Designing a minibinder against a HAD family phosphatase

The target is a HAD family phosphatase from unclassified Acidobacteriota, and the sequence used here may be just one domain of it. The binding site is a mostly helical surface, where hydrophobic L122 and F125 lie among polar and charged residues such as R118, R119, Q126, R158 and E160.

Target sequence: MHNSESDGGKFGDAPPIQRQIRGASPNSPTRLSPNFTCVSLELCMIRALIFDFNGVLANDDPIHMEAFREVAKLEGLSFTDEEYLDTYLPLNDRDCFKTLFATHARPLTDSKLDDLIRRKSLYYFQAIADKTVLFSEAAAAVKAAALRCPLAIASGARAEEIRHILMHGGLQGCFSAIIAAEDVQFGKPHPEPFLRAHERLSERDHSLGLSDCVAVEDSVGGIQSAHRAGMRCLAIAHSYGPERLRSAGPEWVIDSIADFVSWLEKEVSK

Starting binder, 69 residues: MTIAERLKELFRELYEDLDVFLEGMREFKRENPEEYKAINASEVLLDFLGEVDSDKPLRMMMYFAIFQK

Computed backbone of the complex, before any changes:
């Protein structure tokens, strides 16, 4: 039992060991017990960060959109940029094609779906094979975060997309877990990707709770997924404007990954 | 055997290692330049990957994309 609520401070205004150390300070004012202070600080802690990939670390959403558009053209189907942002951006490839065909009342067999996904994947890999697609500040952000807490990725991207891009950026060793499209039955906005990421992180630290994790997202569907998983969310206004993201209720909004380190230093204790 | 069928056999052999894949594809193209130009190697790859039951088709797509650059 160690839920004494009086944990808010460091706290009590006085003693030299963070002022509230349990070590005996003979001159401390004693309004609060030392145990309450420690519990309060732990309740505010962020203990893991779980990144979305596309639109957060990788600047490849336009490439995904054009790959999807080109394959849709083979079927005589199309969508607007607004429809992509509103409907398709947070979906994995399978759900993108299912949704596109359902929207146009077109039948879609599993065999055709698999073929369309392969075609989209090849187009995508051809577009990224010789390019750096990380946002320019993403490597610094990830490296700074890795010094503070365990990191994971929870993404609708395919594992090989993530692996290639992380290797190109020298970041593959920074993540304790990577949850890709292949690892889940249901993609965002379903909470499964974030729940799987937490499961993998908690294998090494059984005390890690869902509320100790913060998701880093760029989309309304991703924010919904994180909240449905019981996690707080930092939204990055890479794909949507800040107002659109705020309407989904994230705990924080920053303008770009370039602002992440400032956020990290304010919110994640070292 | 058609050039496309020979290319599929090569894809089956080159599946696991990027450097081996690149070298094998470069040699295949060098040895069969006009026949290679006459086929759509991307379509041959997509057809091959539809035939295999493997969890590694994305790796081969990435290797092929690197080869084409």
């Amino acid at each position: 039992m160690h839920n004494s609520e009086s944990d808010g401070g460091k706290f009590g205004d006085a003693p030299p060991i963070q002022r509230q150390i349990r070590g005996a300070s003979p001159n401390s004012p004693t309004r609060l017990s030392p145990n309450f202070t420690c519990v309060s600080l732990e309740l505010c802690m962020i203990r893991a960060l779980i990144f979305d990939f596309n639109g957060v670390l990788a600047n490849d959403d336009p490439i995904h959109m054009e790959a999807f558009r080109e394959v849709a053209k083979l079927e005589g189907l199309s969508f607007t940029d607004e429809e992509y942002l509103d409907t398709y951006l947070p979906l994995n490839d399978r759900d993108c094609f299912k949704t596109l065909f359902a929207t146009h009342a077109r039948p879609l067999t599993d065999s055709k779906l698999d073929d369309l996904i392969r075609r989209k994947s090849l187009y995508y890999f051809q577009a990224i094979a010789d390019k750096t697609v990380l946002f320019s500040e993403a490597a610094a952000a990830v490296k700074a975060a890795a010094l503070r807490c365990p990191l994971a990725i929870a993404s609708g991207a395919r594992a090989e997309e993530i692996r290639h891009i992380l290797m190109h950026g020298g970041l593959q060793g920074c993540f304790s877990a990577i949850i890709a499209a292949e690892d889940v039955q249901f993609g965002k906005p379903h909470p499964e990707p974030f729940l799987r990421a937490h499961e993998r992180l908690s294998e090494r630290d059984h005390s890690l709770g869902l509320s100790d994790c913060v998701a880093v997202e760029d989309s309304v569907g991703g924010i919904q997924s994180a909240h449905r998983a019981g996690m707080r969310c930092l939204a990055i206004a890479h794909s949507y404007g800040p107002e659109r993201l705020r309407s989904a209720g994230p705990e924080w909004v920053i303008d770009s990954i370039a602002d992440f380190v400032s956020w990290l230093e304010k919110e994640v204790s070292k | 055997m058609t050039i496309a069928e020979r290319l599929k056999e090569l894809f089956r052999e080159l599946y696991e290692d990027l450097d081996v894949f690149l070298e094998g594809m470069r040699e295949f193209k060098r040895e069969n330049p006009e026949e290679y130009k006459a086929i759509n190697a991307s379509e041959v790859l997509l057809d091959f990957l539809g035939e295999v039951d493997s969890d590694k088709p994305l790796r081969m797509m990435m290797y092929f994309a690197i080869f084409q650059k």

The binder meets this surface mainly with helix 4, which carries S42, E43, L45 and L46, and helix 5, which carries L58, M61, M62 and A65. Each step mutates the best design so far and is compared with it. All structures and outcomes here come from computation, and none has been measured in a lab.

Step 1. What do E43->N and L49->Y in the binder's helix 4 do, together with L58->K in helix 5? Result: The variant ranks far worse, and no reliable pose emerges. N43 cannot keep the salt bridge E43 makes with target R119, and lysine puts a positive charge where L58 rests against target F125, R158 and E160. Either could hurt, as could a bulky tyrosine near target R118.

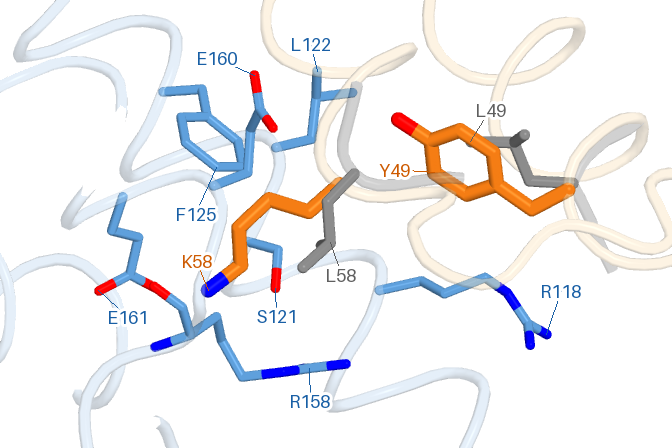
L58->K and L49->Y near target R118, F125, R158 and E160, with old side chains in gray, new ones in orange and target residues in blue. Dashes in these pictures mark polar contacts in a single prediction; the discussion ignores those that don't recur across predictions.

Step 2. How does the binder take F64->L in helix 5 and K69->R at its tail? Result: Predicted binding is sharply reduced, with no dependable placement on the target. F64 only grazes target L122 and Q126, while K69 hydrogen-bonds to the Q126 backbone and lies against A129 and D130. Both swaps are fairly conservative, and these contacts do not explain so large a drop.

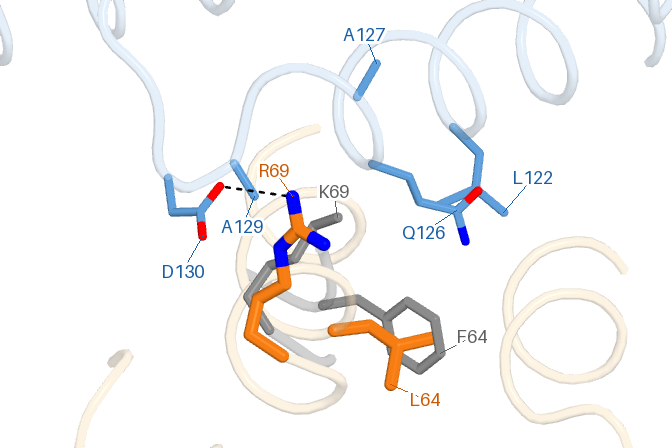
K69->R and F64->L beside target L122, Q126, A129 and D130.

Step 3. What about Y15->L in helix 1 with R59->E in helix 5? Result: The pair ranks better and is carried forward. Position 15 has no lasting target contact before or after. R59 sits near the like-charged target R163, so removing it may ease repulsion, but E59 has its own like-charged neighbor in target E160. Neither mutation can be credited alone.

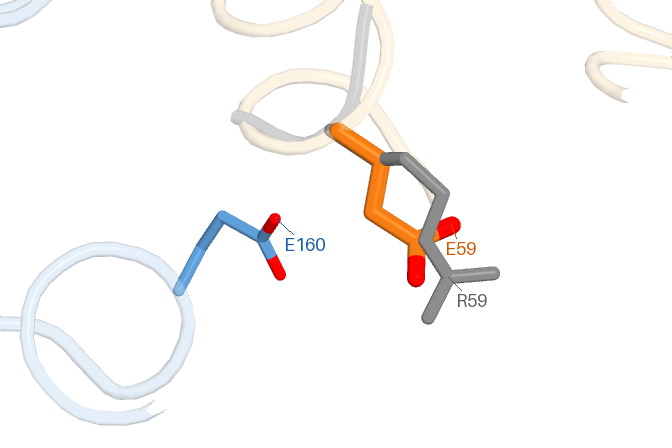
R59->E next to target E160.

Step 4. How do N40->D in a loop and P57->T and I66->M in helix 5 fare? Result: They score far below the best design so far, leaving the binding pose uncertain. N40 and P57 make no steady contact with the target, and I66 only brushes target A129. The cause may lie in the binder's own shape, since proline can help define the start of a helix.

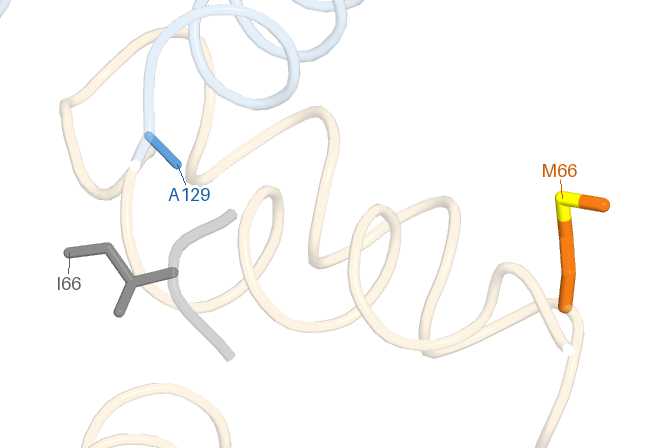
I66->M beside target A129.

Step 5. What happens with L46->Y and L49->Q, both in helix 4? Result: The change is expected to reduce affinity greatly, and the complex cannot be modelled with confidence. L46 nestles against target R118, R119 and L122, whereas L49 just reaches R118. A leucine suits the greasy stems of arginines, and a larger tyrosine may not fit among them.

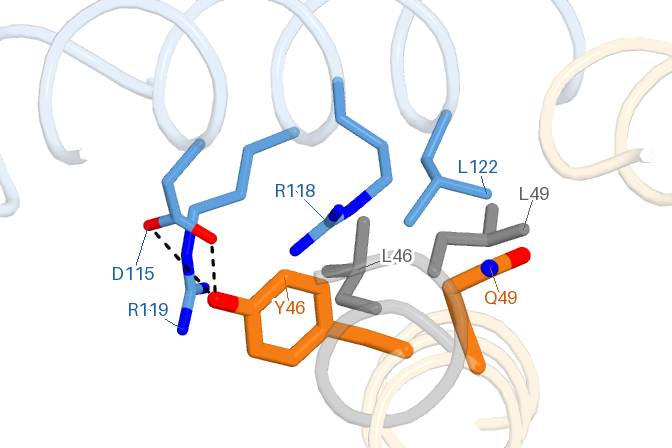
L46->Y and L49->Q near target R118, R119 and L122.

Step 6. What comes of E16->D in helix 1 with L58->D and I66->M in helix 5? Result: Predicted binding is improved, and all three mutations are kept. D58 retains the leucine's packing against target F125 and E160 and forms a salt bridge with R158, though it also sits near the acidic E182. D16 stays off the interface, and M66 skims target A129 and H164. The salt bridge is the likeliest explanation, but it is not tested alone. Keeping M66 here also suggests it was not the main problem in step 4.

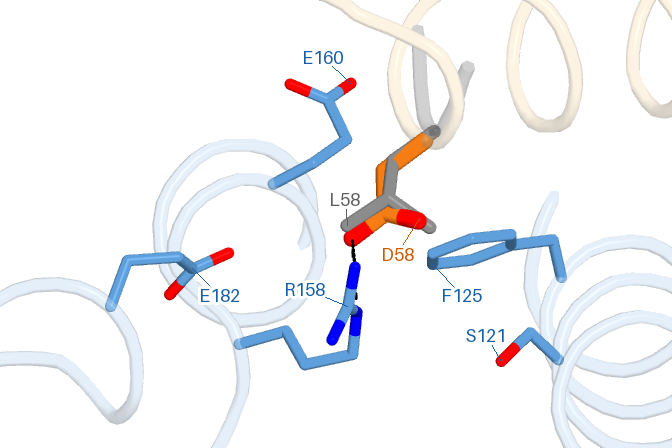
L58->D among target F125, R158, E160 and E182.

Step 7. Where do S42->Y in helix 4 and D58->E in helix 5 leave the design? Result: It ranks much worse, without a trustworthy pose. The small S42 hydrogen-bonds to target Q126, a link that a tyrosine is unlikely to reproduce. Glutamate keeps the charge at 58, but its extra length could misalign it with target R158 or bring it closer to E160 and E182.

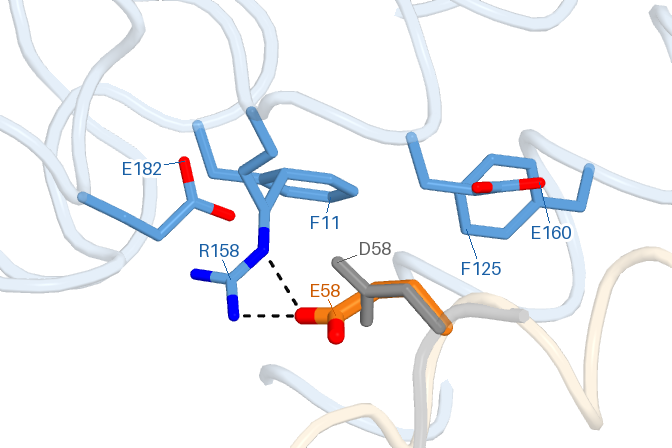
D58->E near target F125, R158, E160 and E182.

Step 8. What is the effect of L46->M and L49->A in helix 4 plus A65->L in helix 5? Result: Predicted binding falls steeply, and no clear pose remains. A65 lies against target F125 and Q126, where there may be little room for leucine. The other mutations reshape the patch facing target R118, R119 and L122, so the blame cannot be assigned.

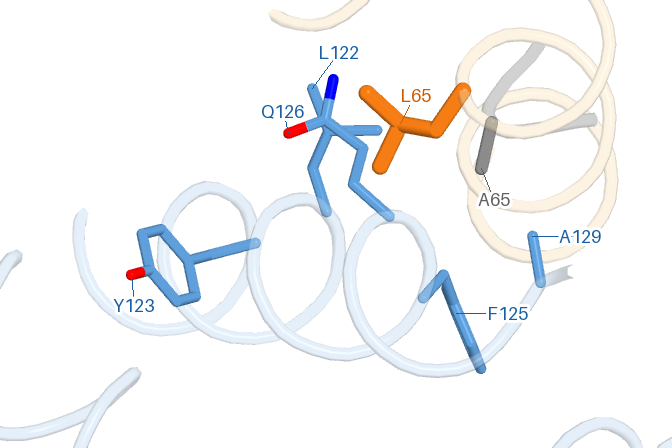
A65->L beside target L122, F125, Q126 and A129.

Step 9. How about T2->S near the N-terminus and L22->D in helix 2? Result: This variant scores above the best design so far and replaces it. Neither position holds a contact with the target, before or after, so the interface offers no explanation. An effect on the binder's fold or overall charge is possible.

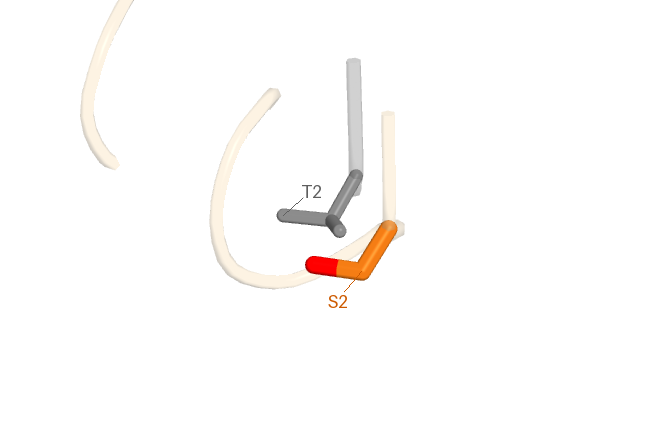
T2->S, with no target residue close enough to be drawn.

Step 10. What do L46->F and G50->E in helix 4 bring? Result: The design ranks far worse. F46 still packs against target R118, R119 and L122, and E50, like the glycine, only grazes R118, forming no salt bridge. Elsewhere, binder F64 settles onto target L122, but S42 loses its hydrogen bond to Q126 and M61 loses contact with S121. The added bulk seems to shift how the binder sits.

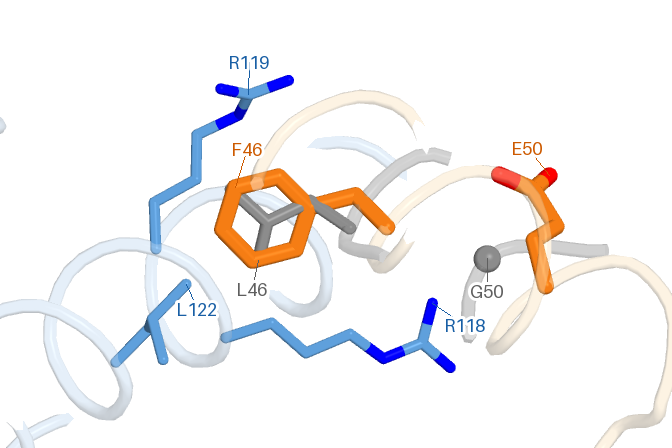
L46->F and G50->E facing target R118, R119 and L122.

Step 11. What follows from M61->E and M62->N in helix 5 with K69->H at the tail? Result: A large loss of affinity is expected, and the binder finds no convincing position. M61 spans target R118, S121, L122 and F125, and M62 covers F125, E160 and H164. Polar replacements probably strip away much of the hydrophobic contact around F125. Histidine may also disturb K69's packing on target A129 and D130.

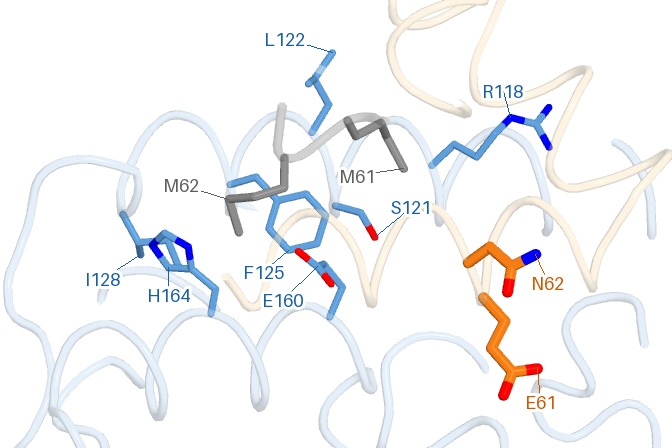
M61->E and M62->N around target R118, L122, F125 and H164.

Step 12. How does the design respond to L45->A in helix 4, M61->I in helix 5 and K69->D? Result: It scores well below the best design so far. A45 no longer reaches target L122, I61 keeps R118, S121 and L122 but misses F125, and D69 lets go of A129 and D130. Binder S42, D58 and M62 also lose their contacts with target Q126, F125 and E160, respectively. New packing by binder F64 and M66 evidently does not compensate.

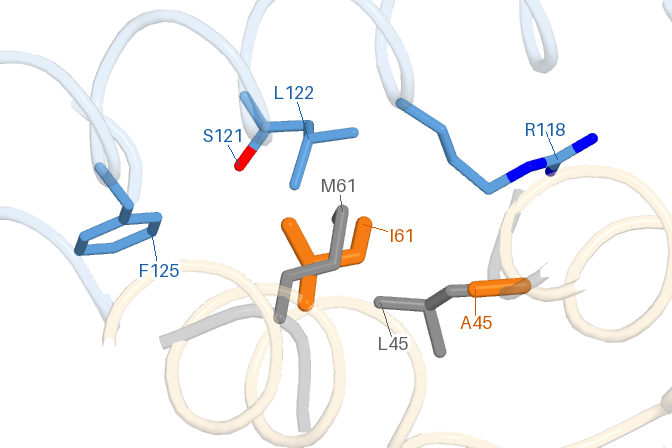
M61->I and L45->A near target R118, S121, L122 and F125.

Step 13. What about E43->F and G50->D, both in helix 4? Result: Predicted binding is heavily reduced, and the pose is unresolved. Phenylalanine cannot make E43's salt bridge to target R119. Aspartate at 50 might seem a match for nearby target R118, but glutamate gained no salt bridge there in step 10.

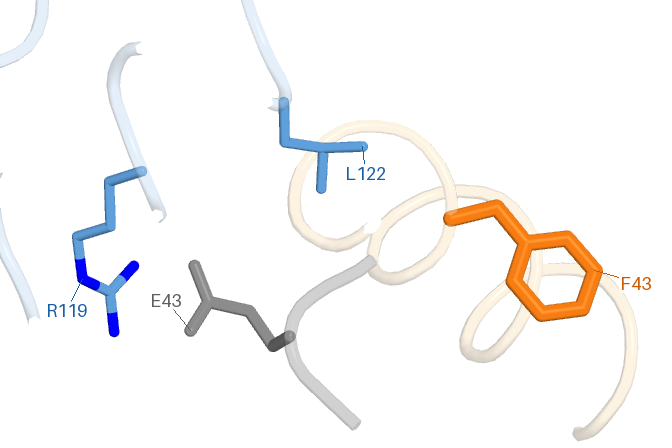
E43->F beside target R119 and L122.

Step 14. How do G50->V in helix 4, D53->S in the following loop and D58->F in helix 5 work out? Result: The trio ranks much worse, with no credible pose. F58 gives up the salt bridge to target R158 and puts a large ring in a charged spot. Leucine was tolerated there, so size may matter as well as charge. G50 has only a glancing contact with target R118, and D53 has no steady one.

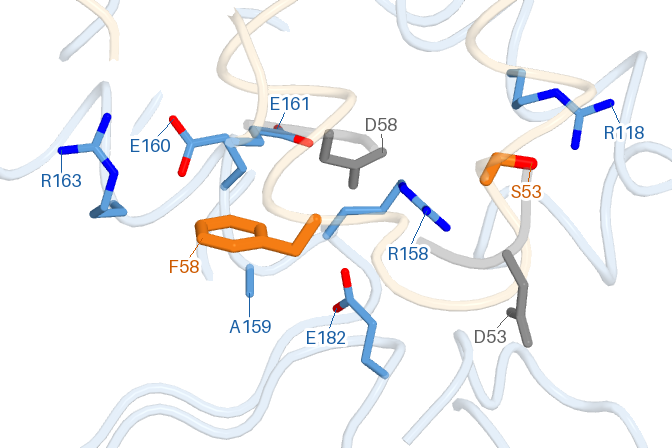
D58->F and D53->S, shown with target R118, R158, E160 and E182.

Step 15. What happens with S42->T in helix 4 and P57->V in helix 5? Result: The variant falls far below the best design so far and cannot be placed reliably. Threonine keeps a hydroxyl, but its methyl group could upset S42's hydrogen bond to target Q126. P57, which has no steady target contact, was also replaced in step 4, hinting at a structural role.

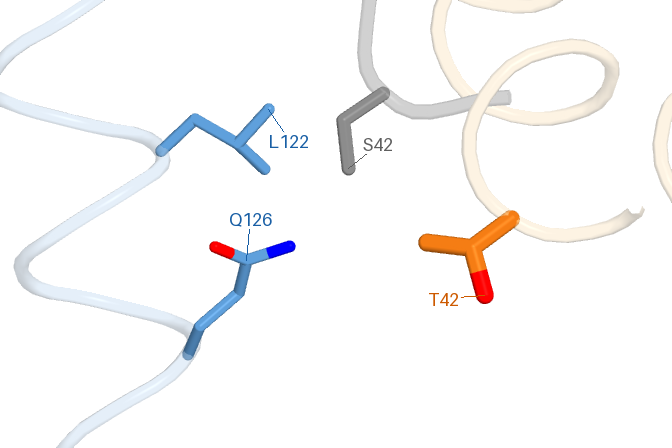
S42->T next to target L122 and Q126.

Step 16. What do D58->N, E59->D and A65->K do to helix 5? Result: They are expected to reduce affinity substantially, and the model settles on no firm pose. Asparagine has the shape of D58 without the charge that pairs with target R158. D59 shortens a side chain that leans on target E160, and K65 puts a long, charged group where alanine sits against F125 and Q126.

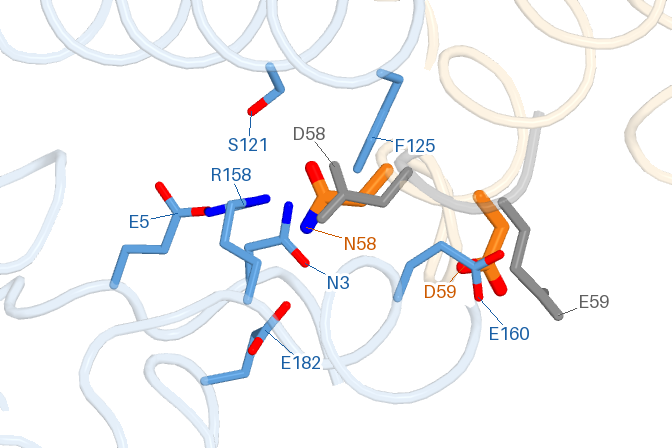
D58->N and E59->D near target F125, R158, E160 and E182.

Step 17. How do E43->R and L45->K in helix 4 turn out? Result: The design ranks far worse, and its pose is in doubt. R43 would face target R119 with a like charge instead of forming a salt bridge, and K45 places a charge where leucine packs on target L122. Both plausibly clash with this arginine-rich surface.

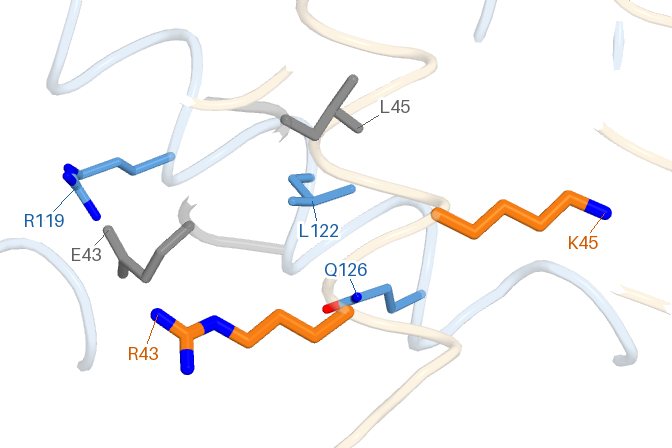
E43->R and L45->K beside target R119, L122 and Q126.

Step 18. What is the outcome of M61->F and M66->R in helix 5? Result: Predicted binding is greatly reduced, with no well-defined complex. A rigid ring may be unable to follow the surface from target R118 to F125 as methionine does. R66 also adds a positive charge at the rim, where M66 lightly touches target A129 and H164.

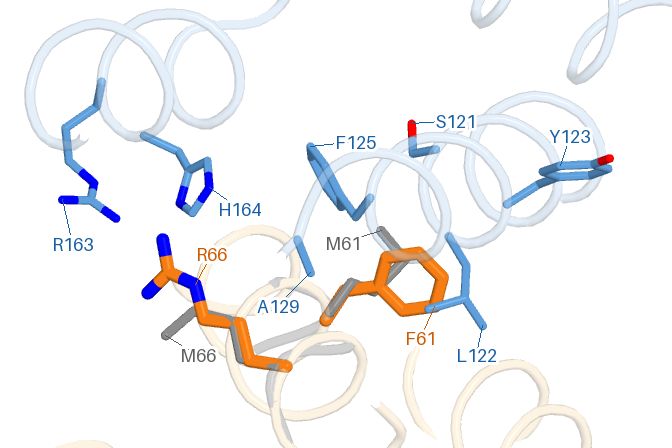
M61->F and M66->R near target L122, F125, A129 and H164.

The best design overall comes from step 9. It carries T2->S, Y15->L, E16->D, L22->D, L58->D, R59->E and I66->M, ranks far better than the start, and has a confidently predicted interface.

Final binder: MSIAERLKELFRELLDDLDVFDEGMREFKRENPEEYKAINASEVLLDFLGEVDSDKPDEMMMYFAMFQK

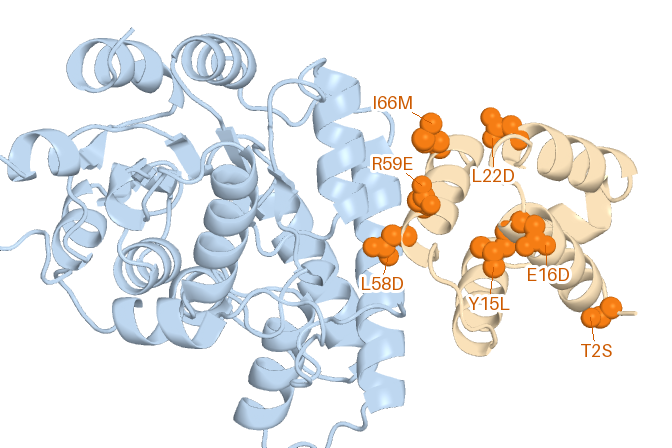
The whole final complex, with the target in pale blue, the binder in pale orange and side chains that differ from the start as orange spheres.

So what does this target want? Since every step combines mutations, the preferences at single positions are inferences. At the center, the predictions favor aliphatic side chains over target L122 and F125: leucines at binder positions 45 and 46, flexible methionines at 61 and 62, and a small alanine at 65.

Around that center, they favor acids paired with the target's arginines, E43 with R119 and the short D58 with R158. Binder S42 supplies a hydrogen bond to target Q126, and K69 rests on A129 and D130. Glutamate at 59 belongs to the favored design despite lying near target E160.

The predictions argue against aromatic rings at 42, 43, 46, 58 and 61, positive charge at 43, 45 and 58, polar replacements for the two central methionines, and anything bulkier at 65. They also favor leaving L49, G50 and P57 alone, little as these touch the target. Even conservative swaps at the interface call for caution, since several appear in variants that rank far worse.